# Reshaping a minibinder against an enterococcal PHP domain protein

The target, a PHP domain-containing protein from Enterococcus: MKADLHVHSCYSNGFFHPKKLLSLATAQEINHLAIVDHHTFAGIEAVKEVFFESPVNLIEGIEISAFDLKRQKHVRILGYNLSNRSYIKQLCRPLLHFQTNQTLFKLKKLQAEGYHLKEEELWKEAEKATALYPCHLYRLLKKKRLWYTDGPYVLSKTYDSRRSF

The starting minibinder, 70 residues long: QEELYNVVVVEYEDDKGKISVVRAVYKKEKDKNKYVKKKKKKYGDRFKVLKEVKMTKKQFEQSIMDIIYN

Structure prediction before any mutation:
Amino acid sequence: MKADLHVHSCYSNGFFHPKKLLSLATAQEINHLAIVDHHTFAGIEAVKEVFFESPVNLIEGIEISAFDLKRQKHVRILGYNLSNRSYIKQLCRPLLHFQTNQTLFKLKKLQAEGYHLKEEELWKEAEKATALYPCHLYRLLKKKRLWYTDGPYVLSKTYDSRRSF
Amino acid sequence: QEELYNVVVVEYEDDKGKISVVRAVYKKEKDKNKYVKKKKKKYGDRFKVLKEVKMTKKQFEQSIMDIIYN
Repeated sequence: MKADLHVHSCYSNGFFHPKKLLSLATAQEINHLAIVDHHTFAGIEAVKEVFFESPVNLIEGIEISAFDLKRQKHVRILGYNLSNRSYIKQLCRPLLHFQTNQTLFKLKKLQAEGYHLKEEELWKEAEKATALYPCHLYRLLKKKRLWYTDGPYVLSKTYDSRRSF
Repeated sequence: QEELYNVVVVEYEDDKGKISVVRAVYKKEKDKNKYVKKKKKKYGDRFKVLKEVKMTKKQFEQSIMDIIYN
């Protein structure tokens, strides 16, 4: 018997759709899979809207970033099979905004380094996600070949004639 | 296998006052030097080099990861 209780889907900062995660879990002989996307139940809701037969027991969870005021420490709280999801969604809404703003700040840092990236390109990369995460920037840079060093001439802006003005 | 790449970040102002920041990466140092010389000739005092470094492939990738994940 195998379990993986700390998995993220593409609805937060993971790469795979929950349906793909269930298929991969089957292939790896994992019996229990908990999807605990950061601050959202959207991935779980998406897979439950489509009837899907799987030998894997899907555990419905969430991962929440919090701060212990008495101990002055950052903590992560994993919740499983929670009953008051509407209230938890409401609590998580500011956390999703904060995460998105942090990622947008990193986009501005890349732009200041001469990387020609647009915010709308970043949102398109994060199509299913409930916030913008660093992994979306990483994938966007690779897609635009701004991250790679292979080839005789690796340029970001110099050969983009649209940016001359 | 530590092949070095020549990275330069430049800033220049065009005739309309528009500021551009451009990152250029060249495998050969002579091509980087030619690029810098060409831009300096074109823009004169409106051109400056913000950063000039040589990086391995690993260092280049790590510099991006540092921005993204820090």

The site on the target combined a helical face, including Leu110, Glu113, Pro134, Leu137 and Tyr138, with loops around Tyr115 and from Trp147 to Lys157. The binder laid its second strand along the loops and its second helix against the helical face.

Every structure and outcome here came from computer prediction, and none from an assay. Each variant was built on, and compared with, the best design so far, which we will call the reference.

## The second helix and the neighboring strand

We begin with binder Lys57 to Tyr and Tyr69 to His. Lys57 had formed a salt bridge with target Asp150, and Tyr69 had rested on target Pro134. Predicted affinity decreased, and the model could not place the binder reliably. Tyrosine cannot sustain a salt bridge, which may have mattered, although either substitution could have been responsible.

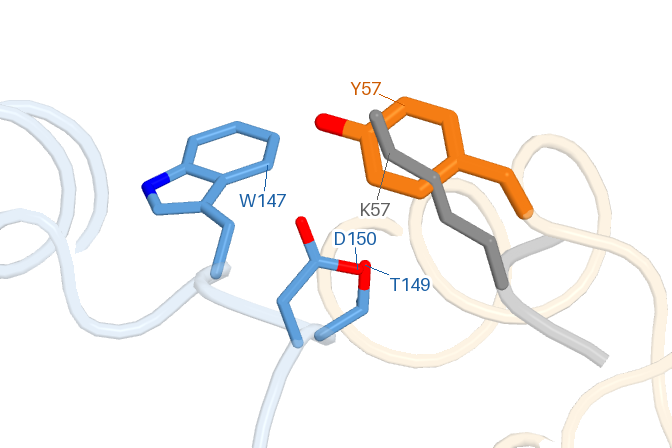
Binder Lys57 to Tyr near target Trp147, Thr149 and Asp150, with the old side chain gray, the new one orange and target residues blue. Each close-up shows one of several predicted models, with close polar atoms joined by dashes; only those that persist from model to model count as bonds in the text.

The next variant combined Met65 to Val with Tyr69 to Leu, at binder positions that had leaned on target Tyr138 and Pro134, respectively. Predicted binding was much weaker, with no trustworthy pose. Valine is short and branches close to the backbone, so it may have suited this helix poorly, but its effect was not separated from that of the leucine.

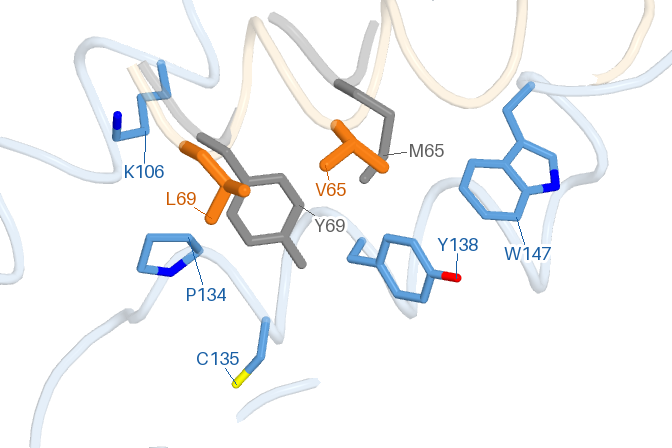
Binder Tyr69 to Leu and Met65 to Val near target Pro134 and Tyr138.

Then came Val22 to Ser, Tyr26 to Phe and Lys57 to Glu. Binder Val22 had grazed target Gly114 and His116, Tyr26 had lain against target Leu155, and Lys57 had paired with target Asp150. This variant outperformed the start in silico and became the reference.

The binder shifted. Its Glu57 formed a salt bridge with target Lys157, Phe26 settled on target Gly151 and Pro152, and Ser22 made only light contact. Target Asp150 found new partners in binder Tyr35 and Lys39. The charge reversal plausibly encouraged this rearrangement, though the credit belonged to the whole set.

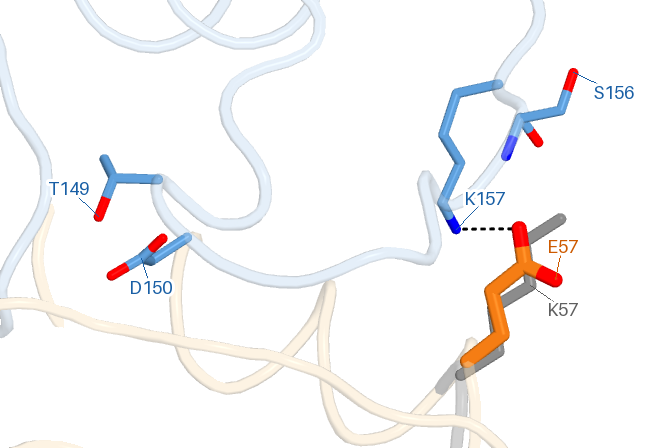
Binder Lys57 to Glu near target Asp150, Ser156 and Lys157.

## Polar contacts with the target loops

Now consider Arg23 to Ser with Glu57 to Leu. Binder Arg23 had formed a salt bridge with target Glu113, packed on Gly114 and Tyr115, and hydrogen-bonded to Tyr115. Binder Glu57 had paired with target Lys157. Predicted affinity fell sharply, and the binding mode became uncertain. Serine lacks arginine's reach and leucine has no charge, so the likely cost was the loss of both ion pairs.

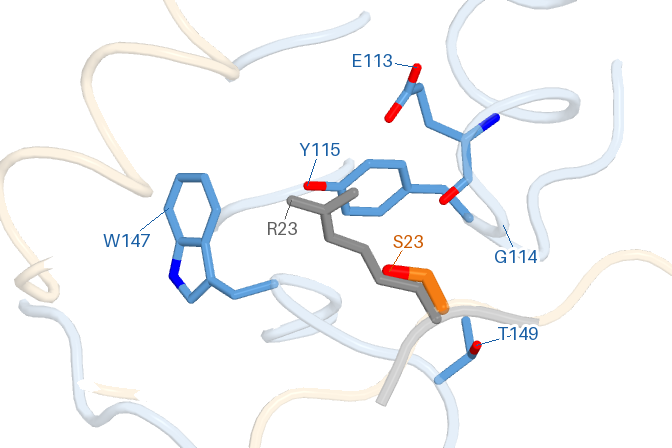
Binder Arg23 to Ser, overlaid on the reference pose, near target Glu113, Gly114 and Tyr115.

Another variant carried Tyr5 to Leu, Ser22 to His and Lys39 to His. Binder Tyr5 had touched target Tyr153 and Leu155, hydrogen-bonding to the former. Ser22 had brushed the loops, and Lys39 had paired with target Asp150. Together, these substitutions were expected to reduce affinity.

Leu5 kept the packing without the hydrogen bond, while His39 lost steady contact and binder Tyr35 lost its bond to Asp150. His22 gained a hydrogen bond to target His116, apparently too little to compensate.

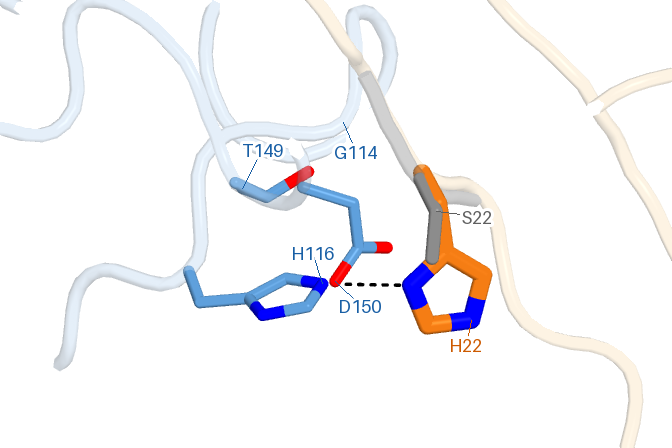
Binder Ser22 to His near target Gly114, His116 and Asp150.

Gln59 to Glu changed a binder helix position with no steady target contact. Predicted affinity was essentially unchanged, and the reference stayed. Glu59 also remained clear of the target. The pose moved and traded some contacts elsewhere, apparently to no net effect.

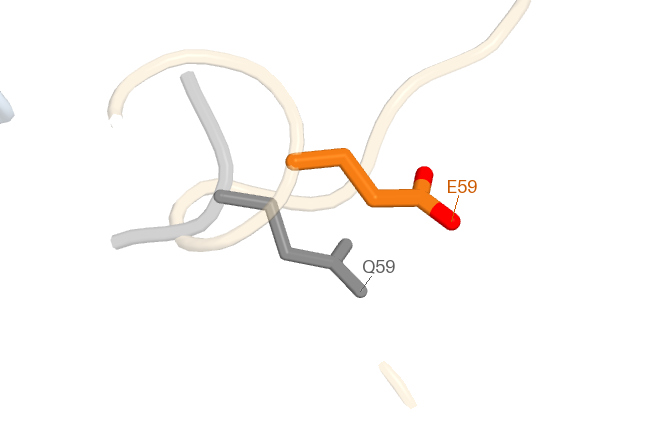
Binder Gln59 to Glu, with no target residue close enough to draw.

## The hydrophobic patch and the binder's sheet

Glu61 to His was paired with Ile68 to Phe. Binder Glu61 had formed a salt bridge with target Lys157, and Ile68 had nestled among target Pro134, Leu137 and Tyr138. The variant underperformed badly in silico and yielded no dependable complex. A rigid ring may have crowded a patch that fitted isoleucine, and removing the acid may have added to the cost.

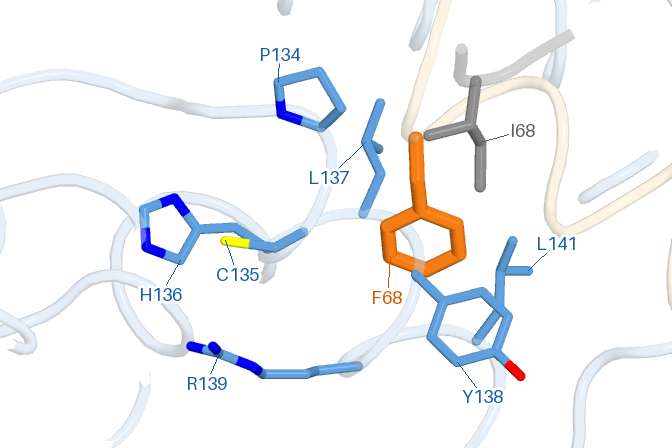
Binder Ile68 to Phe, overlaid on the reference pose, near target Pro134, Leu137 and Tyr138.

On the sheet, we turn to Tyr5 to Gly and Ser22 to Leu. Binder Tyr5 had contacted target Tyr153 and Leu155, while Ser22 had sat lightly beside target His116 and Asp150. Predicted binding weakened greatly, leaving the pose unresolved. Glycine removes side-chain packing and tends to destabilize strands, and leucine may have been awkward in these polar surroundings.

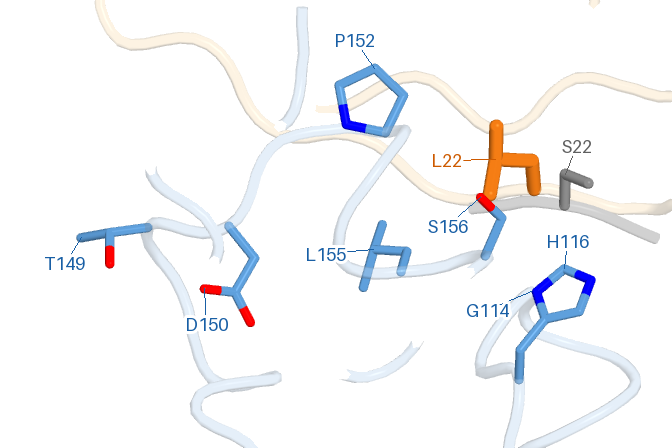
Binder Ser22 to Leu near target Gly114, His116, Thr149 and Asp150.

Next were Phe26 to Tyr and Ile67 to Gly. Binder Phe26 had covered target Gly151 and Pro152, and Ile67 had packed against target Leu110. A large decrease in predicted affinity followed, again without a reliable pose. Glycine was the likelier cause, since it removes a hydrophobic contact and loosens helices, but neither substitution was tested alone.

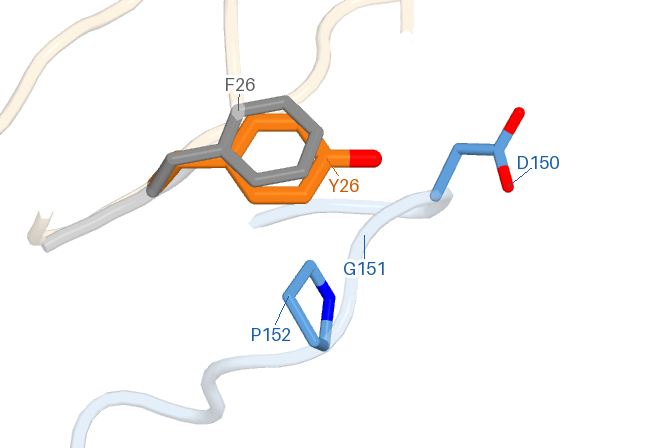
Binder Phe26 to Tyr, overlaid on the reference pose, near target Asp150, Gly151 and Pro152.

## Around target Tyr138 and Glu113

Ala24 to Gly came with Tyr69 to Asp. Binder Ala24 had pressed on target Asp150, and Tyr69 on target Pro134. Predicted affinity increased, making this the new reference.

Asp69 packed against target Tyr138 and hydrogen-bonded to it, an interaction well suited to a carboxylate and a phenol. Gly24 only skimmed the loop, and binder Ser22 gained a hydrogen bond to target His116. Removing the methyl group may have let the strand settle, although the two contributions could not be separated.

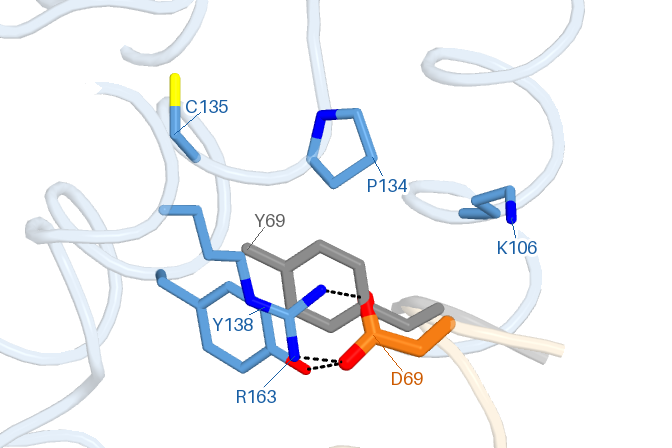
Binder Tyr69 to Asp near target Lys106, Pro134 and Tyr138.

The following variant brought together Val9 to His, Lys27 to Arg and Lys51 to Ser. Binder Val9 had packed on target Glu113, Lys51 had formed a salt bridge with that glutamate, and Lys27 had touched target Tyr153. Modelled binding was far weaker, and no convincing arrangement emerged. Disturbing two partners of Glu113 seemed a more probable explanation than the conservative change to arginine.

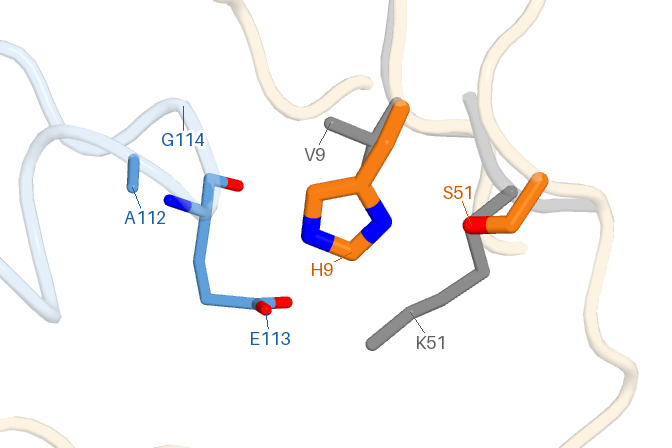
Binder Val9 to His and Lys51 to Ser, overlaid on the reference pose, near target Glu113.

What about Ser22 to Phe with Asp69 to Asn? Binder Ser22 had hydrogen-bonded to target His116 and Asp150, and Asp69 to target Tyr138. This pair was expected to reduce affinity substantially.

The binder shifted, with Phe22 packing on His116 and Asn69 merely grazing target Lys106. Neighboring strand residues also lost backbone hydrogen bonds to the target. The bulky ring may have displaced the strand, while the neutral amide may have held Tyr138 less well.

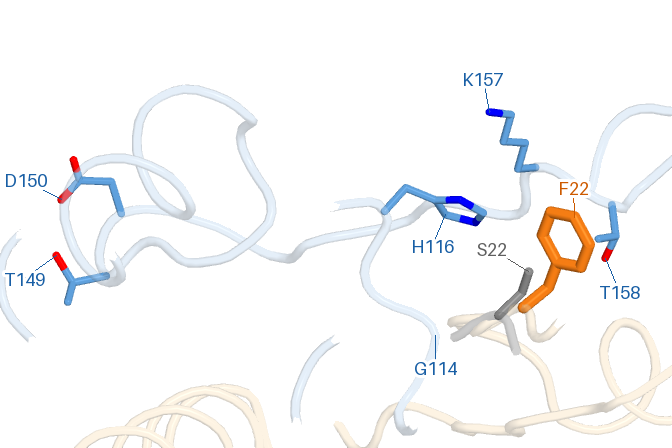
Binder Ser22 to Phe near target Gly114, His116 and Asp150.

Val25 to Ala was combined with Asp69 to Glu. Binder Val25 had rested on target Tyr148, and Asp69 had bonded to target Tyr138. The variant underperformed in silico. Both new residues kept those contacts, but binder Ser22 lost its bond to target Asp150, and binder Ile68 lost contact with target Leu110. A subtly poorer fit was possible, though the local contacts offered no clear explanation.

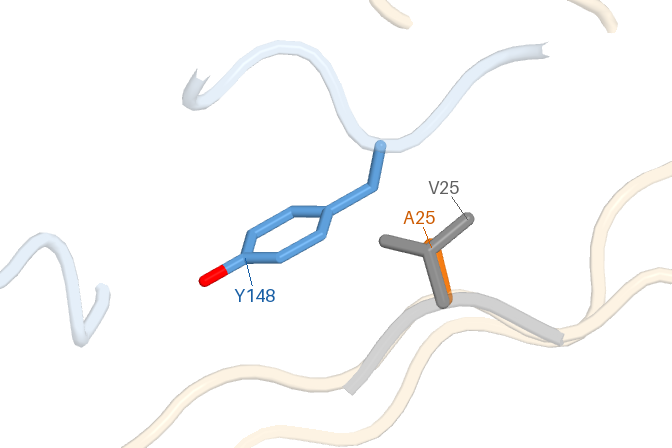
Binder Val25 to Ala, with the old binder laid onto the new pose, near target Tyr148.

## The strand edge and the helix face

Val21 to Pro altered a binder residue that had packed on target Gly114 and made a backbone hydrogen bond to target His116. Predicted binding held about level, so the reference was retained. Pro21 touched target Ala112 instead, and binder Ser22 and Arg23 lost some hydrogen bonds. The contacts did not explain why this cost so little.

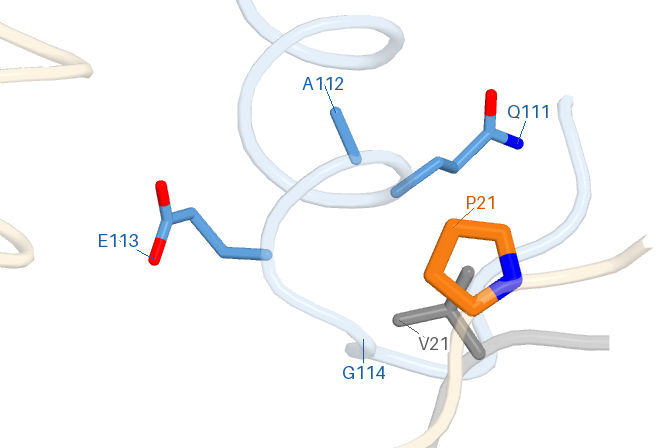
Binder Val21 to Pro near target Ala112, Glu113 and Gly114.

We move to Val36 to Ile and Met65 to Glu. Binder Val36 had made no steady target contact, while Met65 had lain against target Tyr138. Predicted binding was stronger, and both substitutions were carried forward.

Ile36 stayed off the target, Glu65 packed on target Lys157, and binder Phe60 gained contact with target Leu146, although the strand lost some hydrogen bonds. An acid near that lysine may have helped, but no salt bridge appeared, and Ile36 could have acted through the binder's own packing.

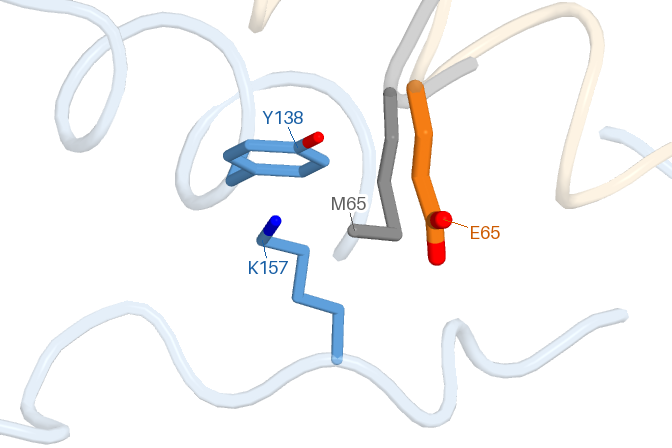
Binder Met65 to Glu near target Tyr138 and Lys157.

Phe60 to Gln, made alone, replaced a binder ring that had packed on target Tyr115, Leu146 and Tyr153. Predicted affinity rose, and the variant became the reference. Gln60 had no steady target contact, but binder Glu57 gained a hydrogen bond to target Ser156. Perhaps the ring, despite its contacts, had kept the helix from seating well.

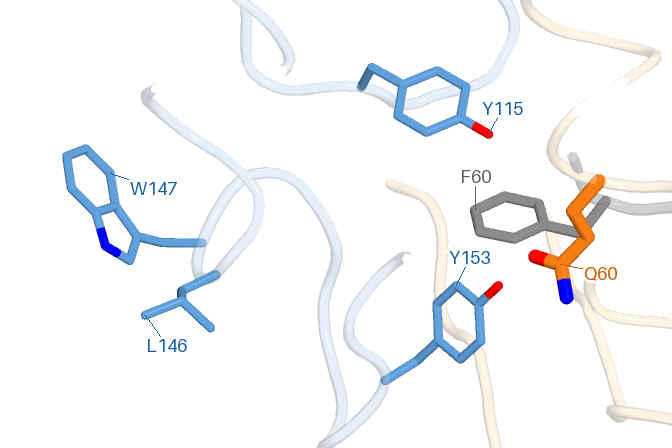
Binder Phe60 to Gln near target Tyr115, Leu146 and Tyr153.

Val21 to Asn, Phe26 to Gln and Asp69 to Ile were then tried together. Binder Val21 had touched target Gly114, Phe26 no longer had a steady partner, and Asp69 had bonded to target Tyr138. Predicted affinity decreased.

Asn21 and Gln26 hydrogen-bonded to the target backbone at Ala112 and Asp150, respectively, but Ile69 barely reached Tyr138. Binder Ser22, Glu57 and Glu65 also lost contacts, and these losses probably outweighed the new bonds.

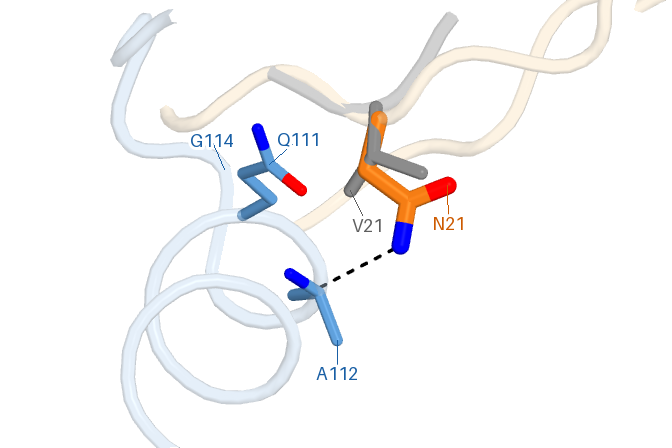
Binder Val21 to Asn near target Gln111, Ala112 and Gly114.

## The whole interface

The best design overall was the variant that introduced Gln60: QEELYNVVVVEYEDDKGKISVSRGVFKKEKDKNKYIKKKKKKYGDRFKVLKEVKMTEKQQEQSIEDIIDN

It also carried Ser22, Gly24, Phe26, Ile36, Glu57, Glu65 and Asp69. Its interface was modelled with confidence, and its predicted binding was far stronger than that of the start.

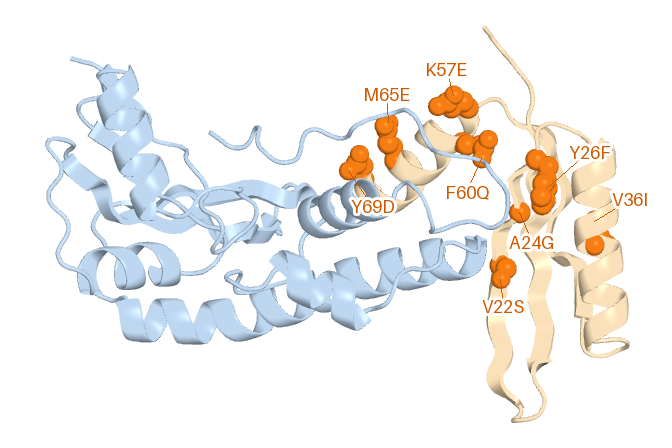
The final complex, with the target pale blue, the binder pale orange and side chains that differ from the start as orange spheres.

So what did this target want? The predictions favored positive side chains at binder positions 23 and 51 to pair with target Glu113, with Val9 alongside. They favored aliphatic residues at the end of the helix: Ile64 on target Tyr115, Ile67 on target Leu110, and Ile68 in the patch formed by target Pro134, Leu137 and Tyr138.

Around that core, they favored polar partners: a small serine at binder position 22 for target His116, glutamates at 57 and 61 for target Ser156 and Lys157, and aspartate at 69 for target Tyr138, against which Glu65 also ended up packing. Glutamine was preferred to phenylalanine at 60, the only gain traced to a single substitution.

Since the other preferences came mostly from combined substitutions, they were less certain. With that caution, the predictions argued against bulk at binder position 22, a ring at 68, glycine at 5 or 67, and removing the charges that faced target Glu113 and Lys157.